# Reshaping a minibinder against SecA

The target is the preprotein translocase subunit SecA from Fulvivirga.

Target sequence: MFGLFKSKPELPKVNFKVYKTEVAKYKALAENLREKASDKVLLGCFFKDTEEELNKLLRAANVAVRFTNFTTLEYISNENSFDEVIIGELHPLKSRFYDVVSYYEKSPSIICYTSLDNPFFEQLGGGRLPALMDSLGMDEFEEINHSMVDKAISRAQEKADSKIEVEQLADSLSEWMKLNLPETNS

Starting binder: SEDDDEEAEKFIKVLKKWEEIVQELIEEMEEAEDNEDLIDELLDLIEFVQDIADEFAKKNPKSFNEEIEKIVDEITDKAKKGIKKSKKKKKKKN

Backbone model:
């Protein structure tokens, strides 16, 4: 039954590369950049603390890519289209995340790196995913690749969109969740 | 073979862990006032359990046995029963 109704036409496809931990995420991202870095690759983020970590990563790997922060800067033009757009973290709001994805929809590859050890999954759904992955004996640095994770991301982003009327900006995901986190109502 | 039996035993341990997780979710669902998200999570878990069991059977056909099949069926039935009970309770509310 699952997959029979895969007619979701409007949103561009994003390849979610999901890891158990943030350390594993950044290790995988650094390896990808060392293999594929060029001026045809765009790397972006949403939060200032992620921007700082990505800057450190780029300097340590000695790679050149186009780099931006989608929250604080004007979008870099996709007129000559990038071969690959890499989003270095999730944004909790589906609308904000897919504004970026839609802007770069002409690029043949859009990848988002994320990890399960952040408050996004804990507070908005998918919090049991780490326990399931642990039980499978997956290596900590192994990519998690299952449609259940993609659904959990989508469901969590939709929930966040529905609960937040006026977004308060923040420098980190943790601060963002604290400022915008829906409170439990009884 | 002995290797086939070891692989089956490892997977049975995984399934028993997943059965515990499913049971915890059912209990949480029965106590929650608003359990739509929990029902969705439980449906995803059922699909995940079934998908991984099918993958195991394809990759390890000699290790896939009646005990594995029984545990997968028990997890699936327990979850479906919990969902039906939850929906019945919701219909009886004013």
């Amino acid at each position: 039954m699952f997959g029979l109704f895969k007619s979701k036409p409007e949103l561009p496809k994003v390849n979610f590369k999901v890891y158990k931990t943030e350390v594993a995420k950044y290790k995988a991202l650094a390896e990808n950049l060392r293999e594929k870095a060029s001026d045809k690759v765009l790397l972006g983020c949403f939060f200032k603390d992620t921007e700082e970590e990505l800057n450190k990563l780029l300097r340590a790997a000695n790679v050149a890519v186009r780099f931006t922060n989608f929250t604080t800067l004007e979008y870099i033009s996709n007129e000559n289209s990038f071969d690959e757009v890499i989003i270095g973290e999730l944004h909790p709001l589906k609308s904000r995340f897919y504004d970026v994805v839609s802007y770069y929809e002409k690029s043949p590859s859009i990848i988002c790196y994320t990890s399960l050890d952040n408050p996004f999954f804990e507070q908005l759904g998918g919090g049991r995913l780490p326990a399931l992955m642990d039980s499978l004996g997956m290596d900590e640095f192994e990519e998690i690749n299952h449609s259940m994770v993609d659904k959990a991301i989508s469901r969590a982003q939709e929930k966040a969109d529905s609960k937040i009327e006026v977004e308060q900006l923040a420098d980190s995901l943790s601060e963002w969740m604290k400022l915008n986190l829906p409170e439990t109502n009884s | 073979s002995e290797d086939d039996d070891e692989e089956a035993e490892k997977f049975i341990k995984v399934l028993k862990k997943w059965e515990e997780i499913v049971q915890e979710l059912i209990e949480e669902m029965e106590e929650a006032e608003d359990n739509e998200d929990l029902i969705d999570e439980l449906l995803d878990l059922i699909e995940f359990v079934q998908d991984i069991a099918d993958e195991f059977a394809k990759k390890n056909p000699k290790s896939f046995n009646e005990e594995i099949e029984k545990i997968v069926d028990e997890i699936t039935d327990k979850a479906k029963k919990g969902i039906k009970k939850s929906k019945k309770k919701k219909k009886k509310k004013n």

All structures and binding outcomes here are computed rather than measured, and they may be mistaken.

## Round 1: W18H, F48I

The binder's Trp18, on helix 1, lies against target Leu132 and Leu136 and hydrogen-bonds to Ser135. Its Phe48, on helix 2, touches target Leu132, Met133, His146 and Met148.

Predicted binding after these substitutions is sharply reduced, so the starting design remains the template. No reliable pose emerges. Shrinking two large side chains around target Leu132 probably leaves a hydrophobic patch poorly covered, though their effects cannot be separated.

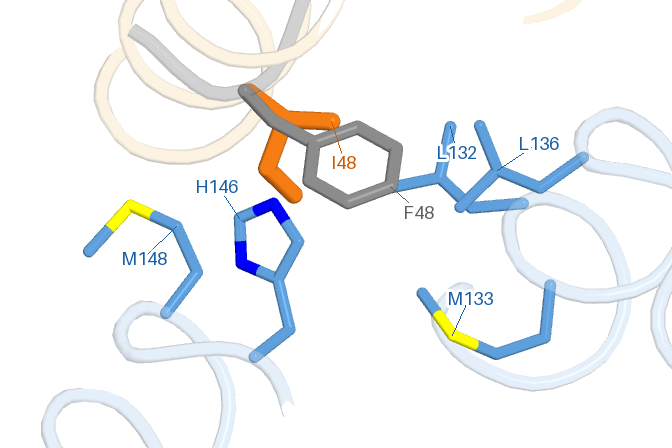
F48I beside target Leu132, Met133, Leu136, His146 and Met148, with the old side chain gray, the new one orange and target residues blue. These views use one predicted model apiece and draw its polar contacts as dashes; the text follows the consensus of the predictions, so the two can differ.

## Round 2: W18I, L25I, E28D, I52V

Trp18 is replaced along with Leu25 and Glu28, which meet target Arg128 through packing and a salt bridge, respectively. Ile52, on helix 2, rests on target His146.

Relative to the template, this variant is predicted to bind about the same, and it is not kept. Ile18 only grazes target Leu132 and Val52 makes no lasting contact, while Ile25 and Asp28 still hold Arg128. The tryptophan ring appears dispensable in this combination.

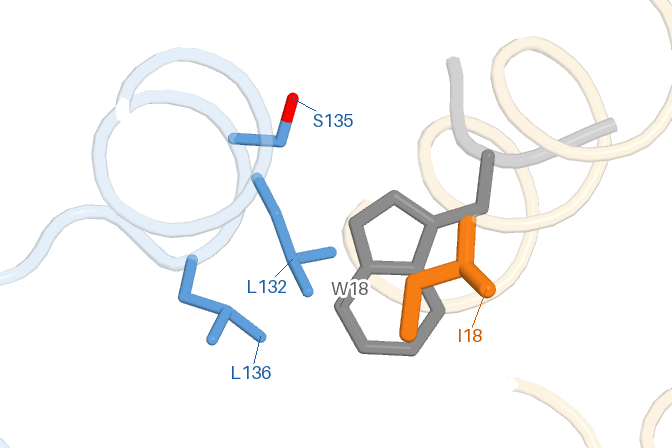
W18I beside target Leu132, Ser135 and Leu136.

## Round 3: V14P, L25K, E28P, F48E

On helix 1, Val14 touches target Ser135 and Leu136, while Leu25 and Glu28 engage Arg128. Phe48 covers the patch around target Leu132.

Set against the template, the variant's computed binding is far inferior, and it is dropped. It has no dependable pose. Plausibly the prolines disrupt the helix, the lysine repels target Arg128, and the glutamate resists burial against nonpolar side chains.

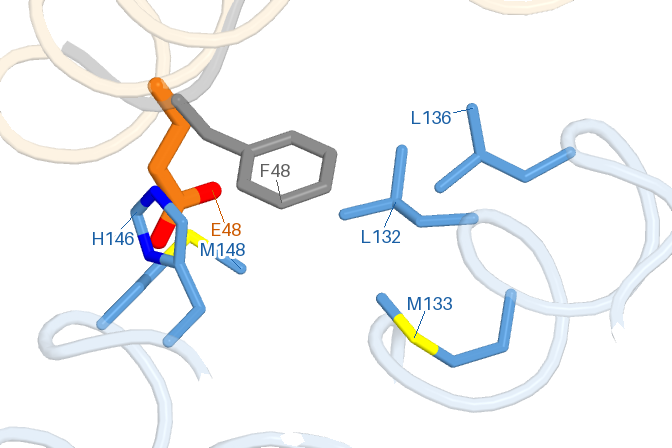
F48E, with the variant laid onto the template's pose, near target Leu132, Met133, Leu136, His146 and Met148.

## Round 4: W18Y, E47A

Trp18, over the target's two leucines, becomes a smaller aromatic. Glu47, on helix 2, gives up the carboxylate that pairs with target Lys151.

The binder is expected to be about as able to bind as before, and the template stands. Tyr18 contacts target Leu132, Ser135 and Leu136 and hydrogen-bonds to the Leu132 backbone, while Ala47 has no stable partner. Either the salt bridge matters little or the tyrosine offsets its loss.

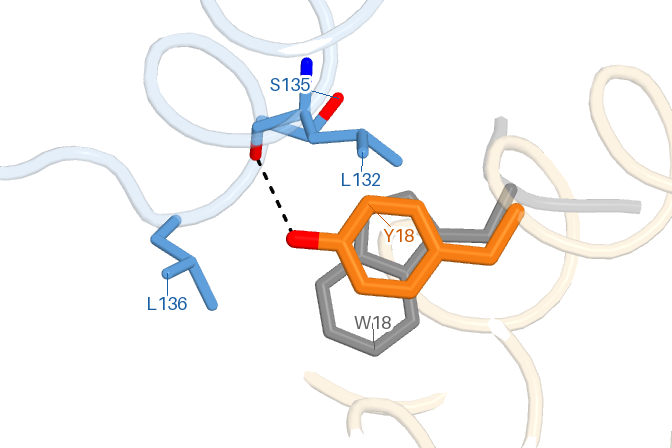
W18Y with target Leu132, Ser135 and Leu136.

## Round 5: W18I, D40A

Isoleucine again replaces Trp18 at target Leu132, Ser135 and Leu136. On helix 2, Asp40, which leans on target Arg155 without a salt bridge, becomes alanine.

The pair enhances predicted affinity and gives the new template. Ile18 sits on target Leu132, Ala40 still touches Arg155, and binder Leu45 gains target Met148. Binder Val14 and Ile21 lose target Ser135 and Arg128, respectively. The contacts do not readily explain the gain. Alanine may steady helix 2, but neither substitution is tested alone.

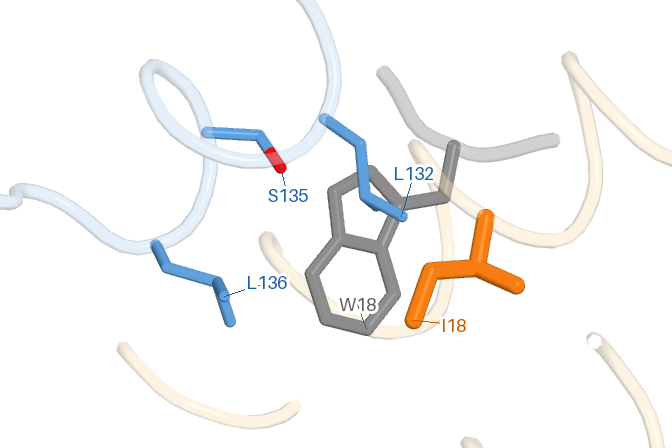
W18I facing target Leu132, Ser135 and Leu136.

## Round 6: E28Q, D37E, D44P, E47Y

Binder Glu28, Asp37, Asp44 and Glu47 form salt bridges with target Arg128, Lys159, Arg155 and Lys151, in that order. Asp44 also touches target Met148 and Lys151.

Modelled binding falls steeply after these changes, and the template is retained. The binder cannot be placed with confidence. Removing three negative charges opposite a basic surface is a likely cause, as is putting proline inside helix 2.

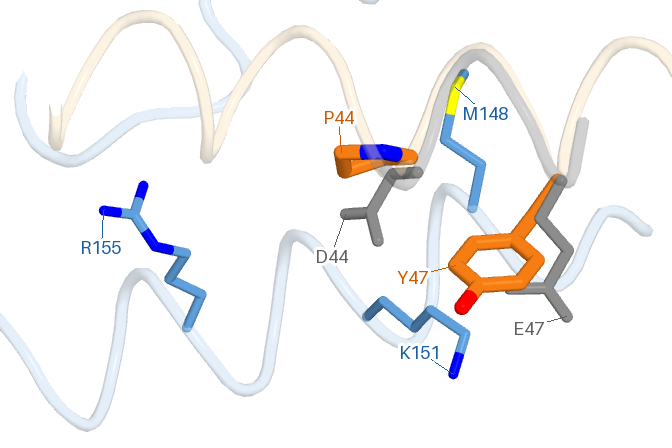
D44P and E47Y near target Met148, Lys151 and Arg155.

## Round 7: I21L, E28R, L45I

Ile21, on helix 1, contacts target Leu132, and Leu45, on helix 2, contacts Met148. Each becomes its isomer, while Glu28, the partner of target Arg128, reverses charge.

Compared with the template, this variant is predicted to bind much worse and is set aside. No convincing complex forms. Repulsion between binder Arg28 and target Arg128 is the simplest reading, although altered branching could also spoil the packing.

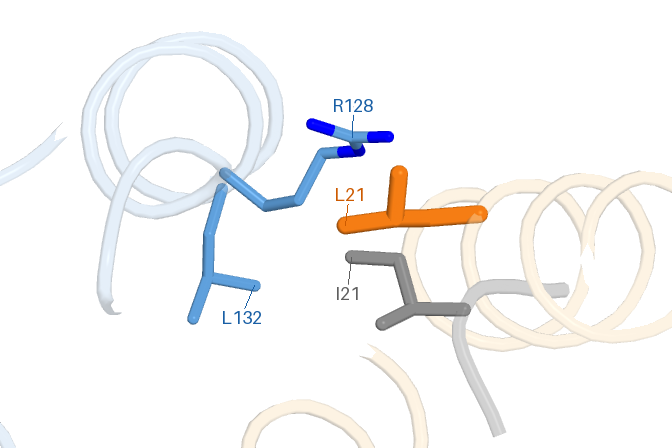
I21L beside target Arg128 and Leu132.

## Round 8: E6I, V14S, E27S

All three positions lie on helix 1. Val14 touches target Leu136, whereas Glu6 and Glu27 have no persistent contact with SecA.

Against the template, computed binding proves far superior, and all three substitutions carry forward. Ser14 hydrogen-bonds to the backbone of target Ser135. Binder Ile18 now reaches target Leu136, and Ile21 gains Arg128 and Ala131. The small hydroxyl side chain may let helix 1 seat more snugly, though Ile6 and Ser27, still without steady contacts, could help indirectly.

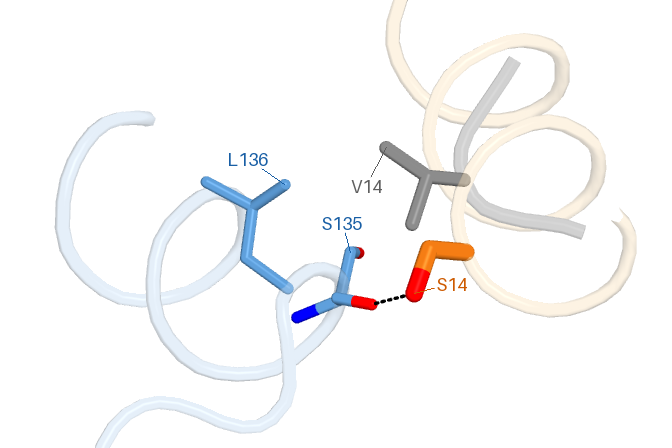
V14S next to target Ser135 and Leu136.

## Round 9: I18H, L25I

Binder Ile18 spans target Leu132 and Leu136, and Leu25 lies along target Arg128.

These substitutions are expected to leave the binder much less able to bind, and neither is kept. His18 retains both leucine contacts and hydrogen-bonds to target Ser135, and Ile25 retains Arg128. Some packing is gained elsewhere, but binder Asp44 loses its salt bridge to target Lys151. The contacts explain so large a drop poorly; partly burying a polar imidazole may contribute.

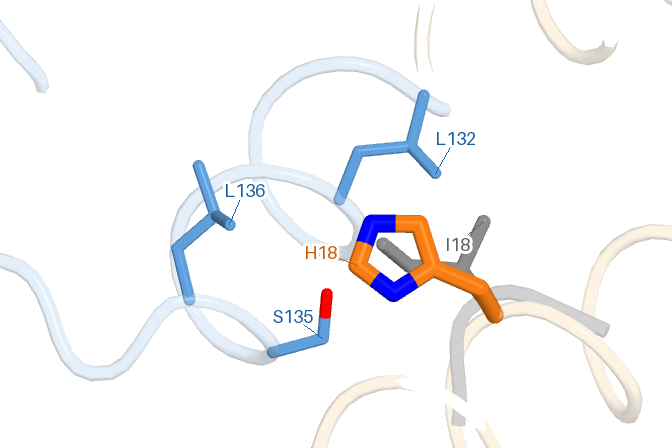
I18H among target Leu132, Ser135 and Leu136.

## Round 10: K17H, E41L, D44G, L45E

Lys17, on helix 1, touches target Ser135. On helix 2, Glu41 pairs with target Arg128, Asp44 pairs with Lys151 and Arg155, and Leu45 nestles against Leu132 and Met148.

The substitutions greatly reduce predicted affinity, leaving the template as it is. There is no trustworthy pose to inspect. Lost salt bridges, a helix-loosening glycine and a charge in a hydrophobic site could each be responsible.

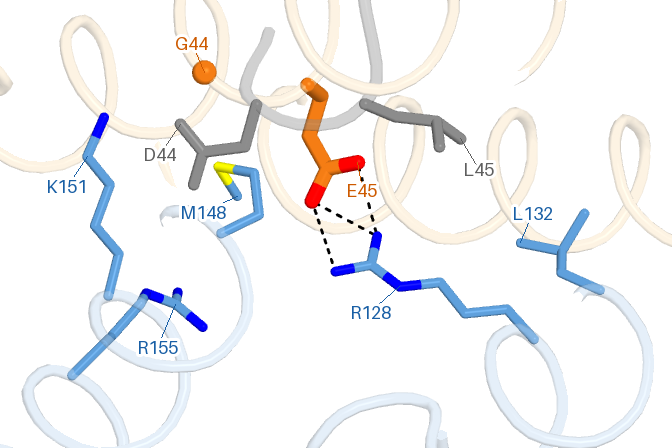
D44G and L45E with target Arg128, Leu132, Met148, Lys151 and Arg155.

## Round 11: D5E, K17S, E24S, E28D

Along helix 1, Lys17 rests on target Ser135 and Glu28 pairs with Arg128. Asp5 and Glu24 make no regular contact.

Predicted binding after the four substitutions is improved, and this variant becomes the template. Ser17 keeps the contact with target Ser135 and adds a hydrogen bond. Asp28 preserves the bridge to target Arg128, Ser24 just brushes that arginine, and Glu5 stays unengaged. The added hydrogen bond is an attractive explanation, but its contribution is not isolated.

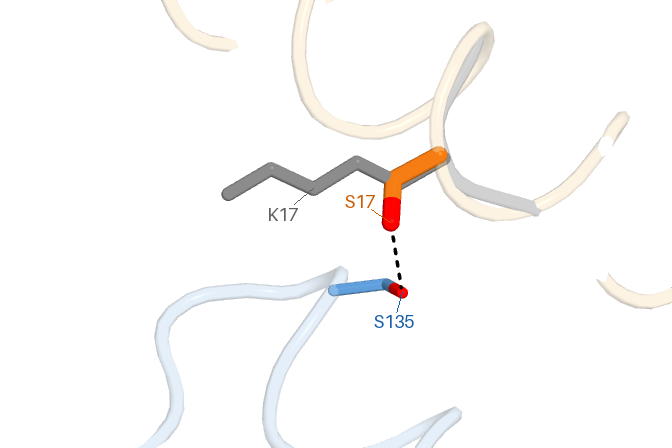
K17S beside target Ser135.

## Round 12: I21Q, E41A, E47Q

Binder Ile21 fits against target Arg128, Ala131 and Leu132. Glu41 now only skims target Gly126, Arg128 and Arg155, while Glu47 pairs with Lys151.

Relative to the template, the variant is predicted to bind far worse and is discarded. Its placement is uncertain. Since losing the Glu47 charge is tolerated in round 4, suspicion falls more on the polar glutamine at hydrophobic position 21, with E41A also possible.

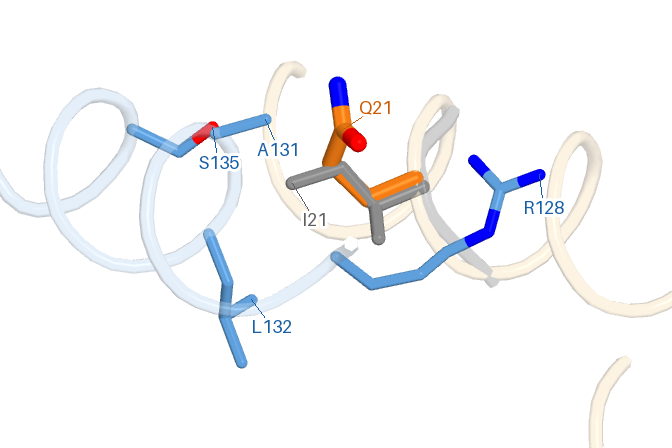
I21Q near target Arg128, Ala131, Leu132 and Ser135.

## Round 13: S17A, L38I, F48L

Binder Ser17 hydrogen-bonds to target Ser135. On helix 2, Leu38 scarcely reaches target Arg128, and Phe48 covers Leu132, Leu136, His146 and Met148.

Beside the template, modelled binding is much inferior, so nothing carries forward. Ala17 loses the hydrogen bond, Ile38 has no lasting contact, and Leu48 falls short of target Leu136. Binder Ile18, Ile21 and Asp44 each lose a contact too. Removing both the hydroxyl and the aromatic ring probably loosens the two helices' grip.

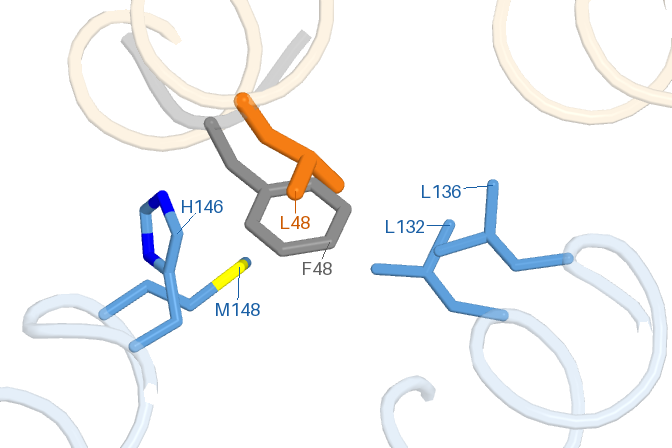
F48L against target Leu132, Leu136, His146 and Met148.

## Round 14: I18L, L45Q, D51I

Binder Ile18 touches target Leu132 and Leu136, and Leu45 touches Leu132 and Met148. Asp51, on helix 2, hydrogen-bonds to His146 in a target loop.

The variant is expected to be far less able to bind, and the template holds. No well-defined pose is found. Glutamine likely suits the nonpolar site at 45 poorly, and the Ile51 side chain cannot hydrogen-bond; Leu18 may add to the cost.

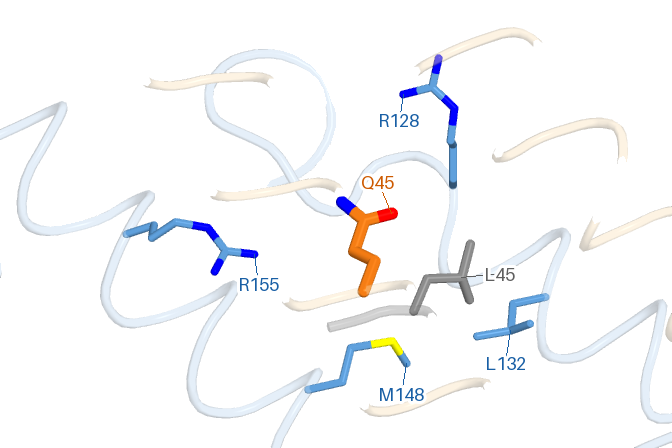
L45Q, with the variant laid onto the template's pose, near target Arg128, Leu132, Met148 and Arg155.

## Round 15: S14T, I18F, L25I, S27E

On helix 1, Ser14 bonds to the backbone of target Ser135, Ile18 covers the two leucines, and Leu25 meets Arg128. Ser27 has no steady partner.

The set strongly reduces computed affinity and is not adopted. Thr14 keeps the backbone bond, both it and Phe18 touch target Ser135 and Leu136, and the Leu132 and Arg128 contacts at 18 and 25 persist. However, binder Ser17 loses its packing against target Ser135, and Leu45 loses Met148. Extra bulk may shift this template's seating, even though earlier designs accommodate aromatics at 18.

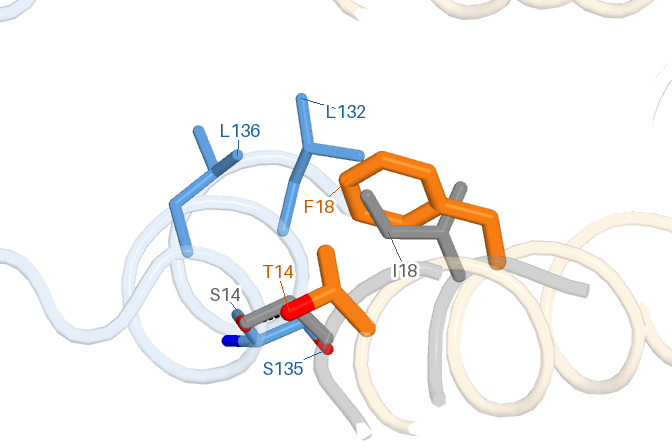
I18F and S14T beside target Leu132, Ser135 and Leu136.

## Round 16: I18L, A40V

Binder Ile18, on target Leu132 and Leu136, changes its branching. Ala40, against target Arg155, gains two methyl groups.

Predicted binding after this pair is greatly reduced, and the template is unchanged. Leu18 trades target Leu136 for Ser135, while Val40 stays on Arg155. Binder Ser17 loses its hydrogen bond, and Asp44 and Leu45 lose packing against target Lys151 and Leu132, respectively. Side-chain shape at 18 may matter, as may valine's weaker preference for a helix.

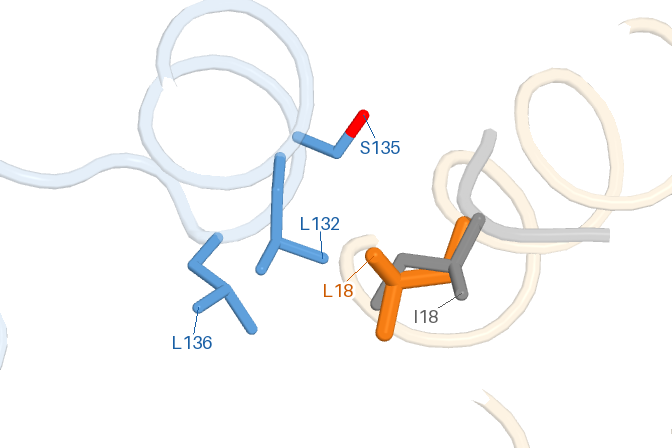
I18L with target Leu132, Ser135 and Leu136.

## Round 17: S17N, S24E, D37L, E41P

Binder Ser17 bonds to target Ser135, and Asp37 pairs with target Lys159. Ser24 and Glu41 make only glancing contacts around target Arg128.

Relative to the template, this variant is predicted to bind much worse, and it is not kept. It settles into no credible pose. Proline probably distorts helix 2, and leucine cannot replace the salt bridge.

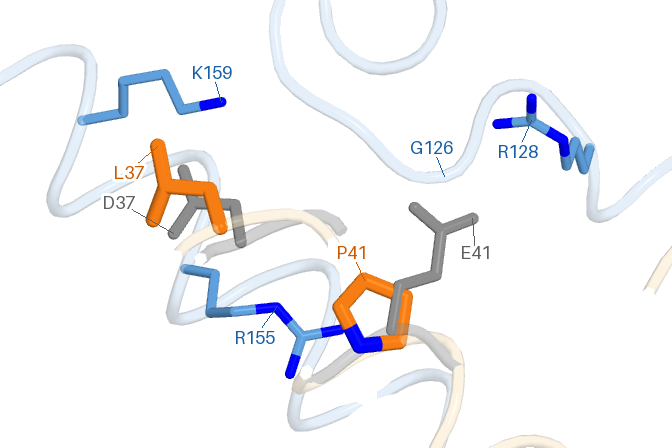
D37L and E41P, with the variant laid onto the template's pose, near target Gly126, Arg128, Arg155 and Lys159.

## The final design and what SecA asks of a binder

The best design is the round 11 template, predicted to bind far better than the start, with a confidently modelled interface. It carries D5E, E6I, V14S, K17S, W18I, E24S, E27S, E28D and D40A.

Final binder: SEDDEIEAEKFIKSLKSIEEIVQSLISDMEEAEDNEDLIAELLDLIEFVQDIADEFAKKNPKSFNEEIEKIVDEITDKAKKGIKKSKKKKKKKN

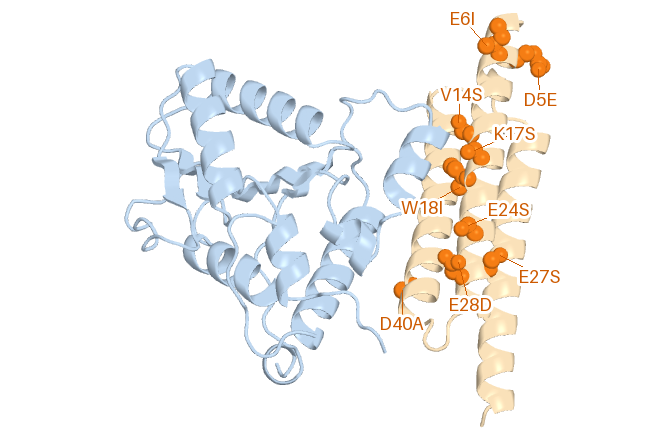
The final complex, with the target pale blue, the binder pale orange and side chains that differ from the start as orange spheres.

Because every round combines substitutions, preferences at single positions are inferences. The predictions favor a hydrophobic center in which binder Ile18, Ile21, Leu45 and Phe48 surround target Leu132 and extend to Ala131, Leu136 and Met148. Beside it, they favor small serines at 14 and 17 that hydrogen-bond to target Ser135.

Around this center, the target's basic residues suit acidic partners: binder Asp28 for Arg128, Asp37 for Lys159, Asp44 for Lys151 and Arg155, and, perhaps less critically, Glu47 for Lys151. Binder Leu25 and Ala40 lie against the two arginines, and Asp51 hydrogen-bonds to target His146.

The predictions disfavor combinations that put proline or glycine in the helices, polar groups in the hydrophobic center, or positive charge opposite target Arg128. Once the serines are in place, even variants with conservative hydrophobic swaps at 18 or 48 fare poorly, so isoleucine and phenylalanine are the best-supported choices there.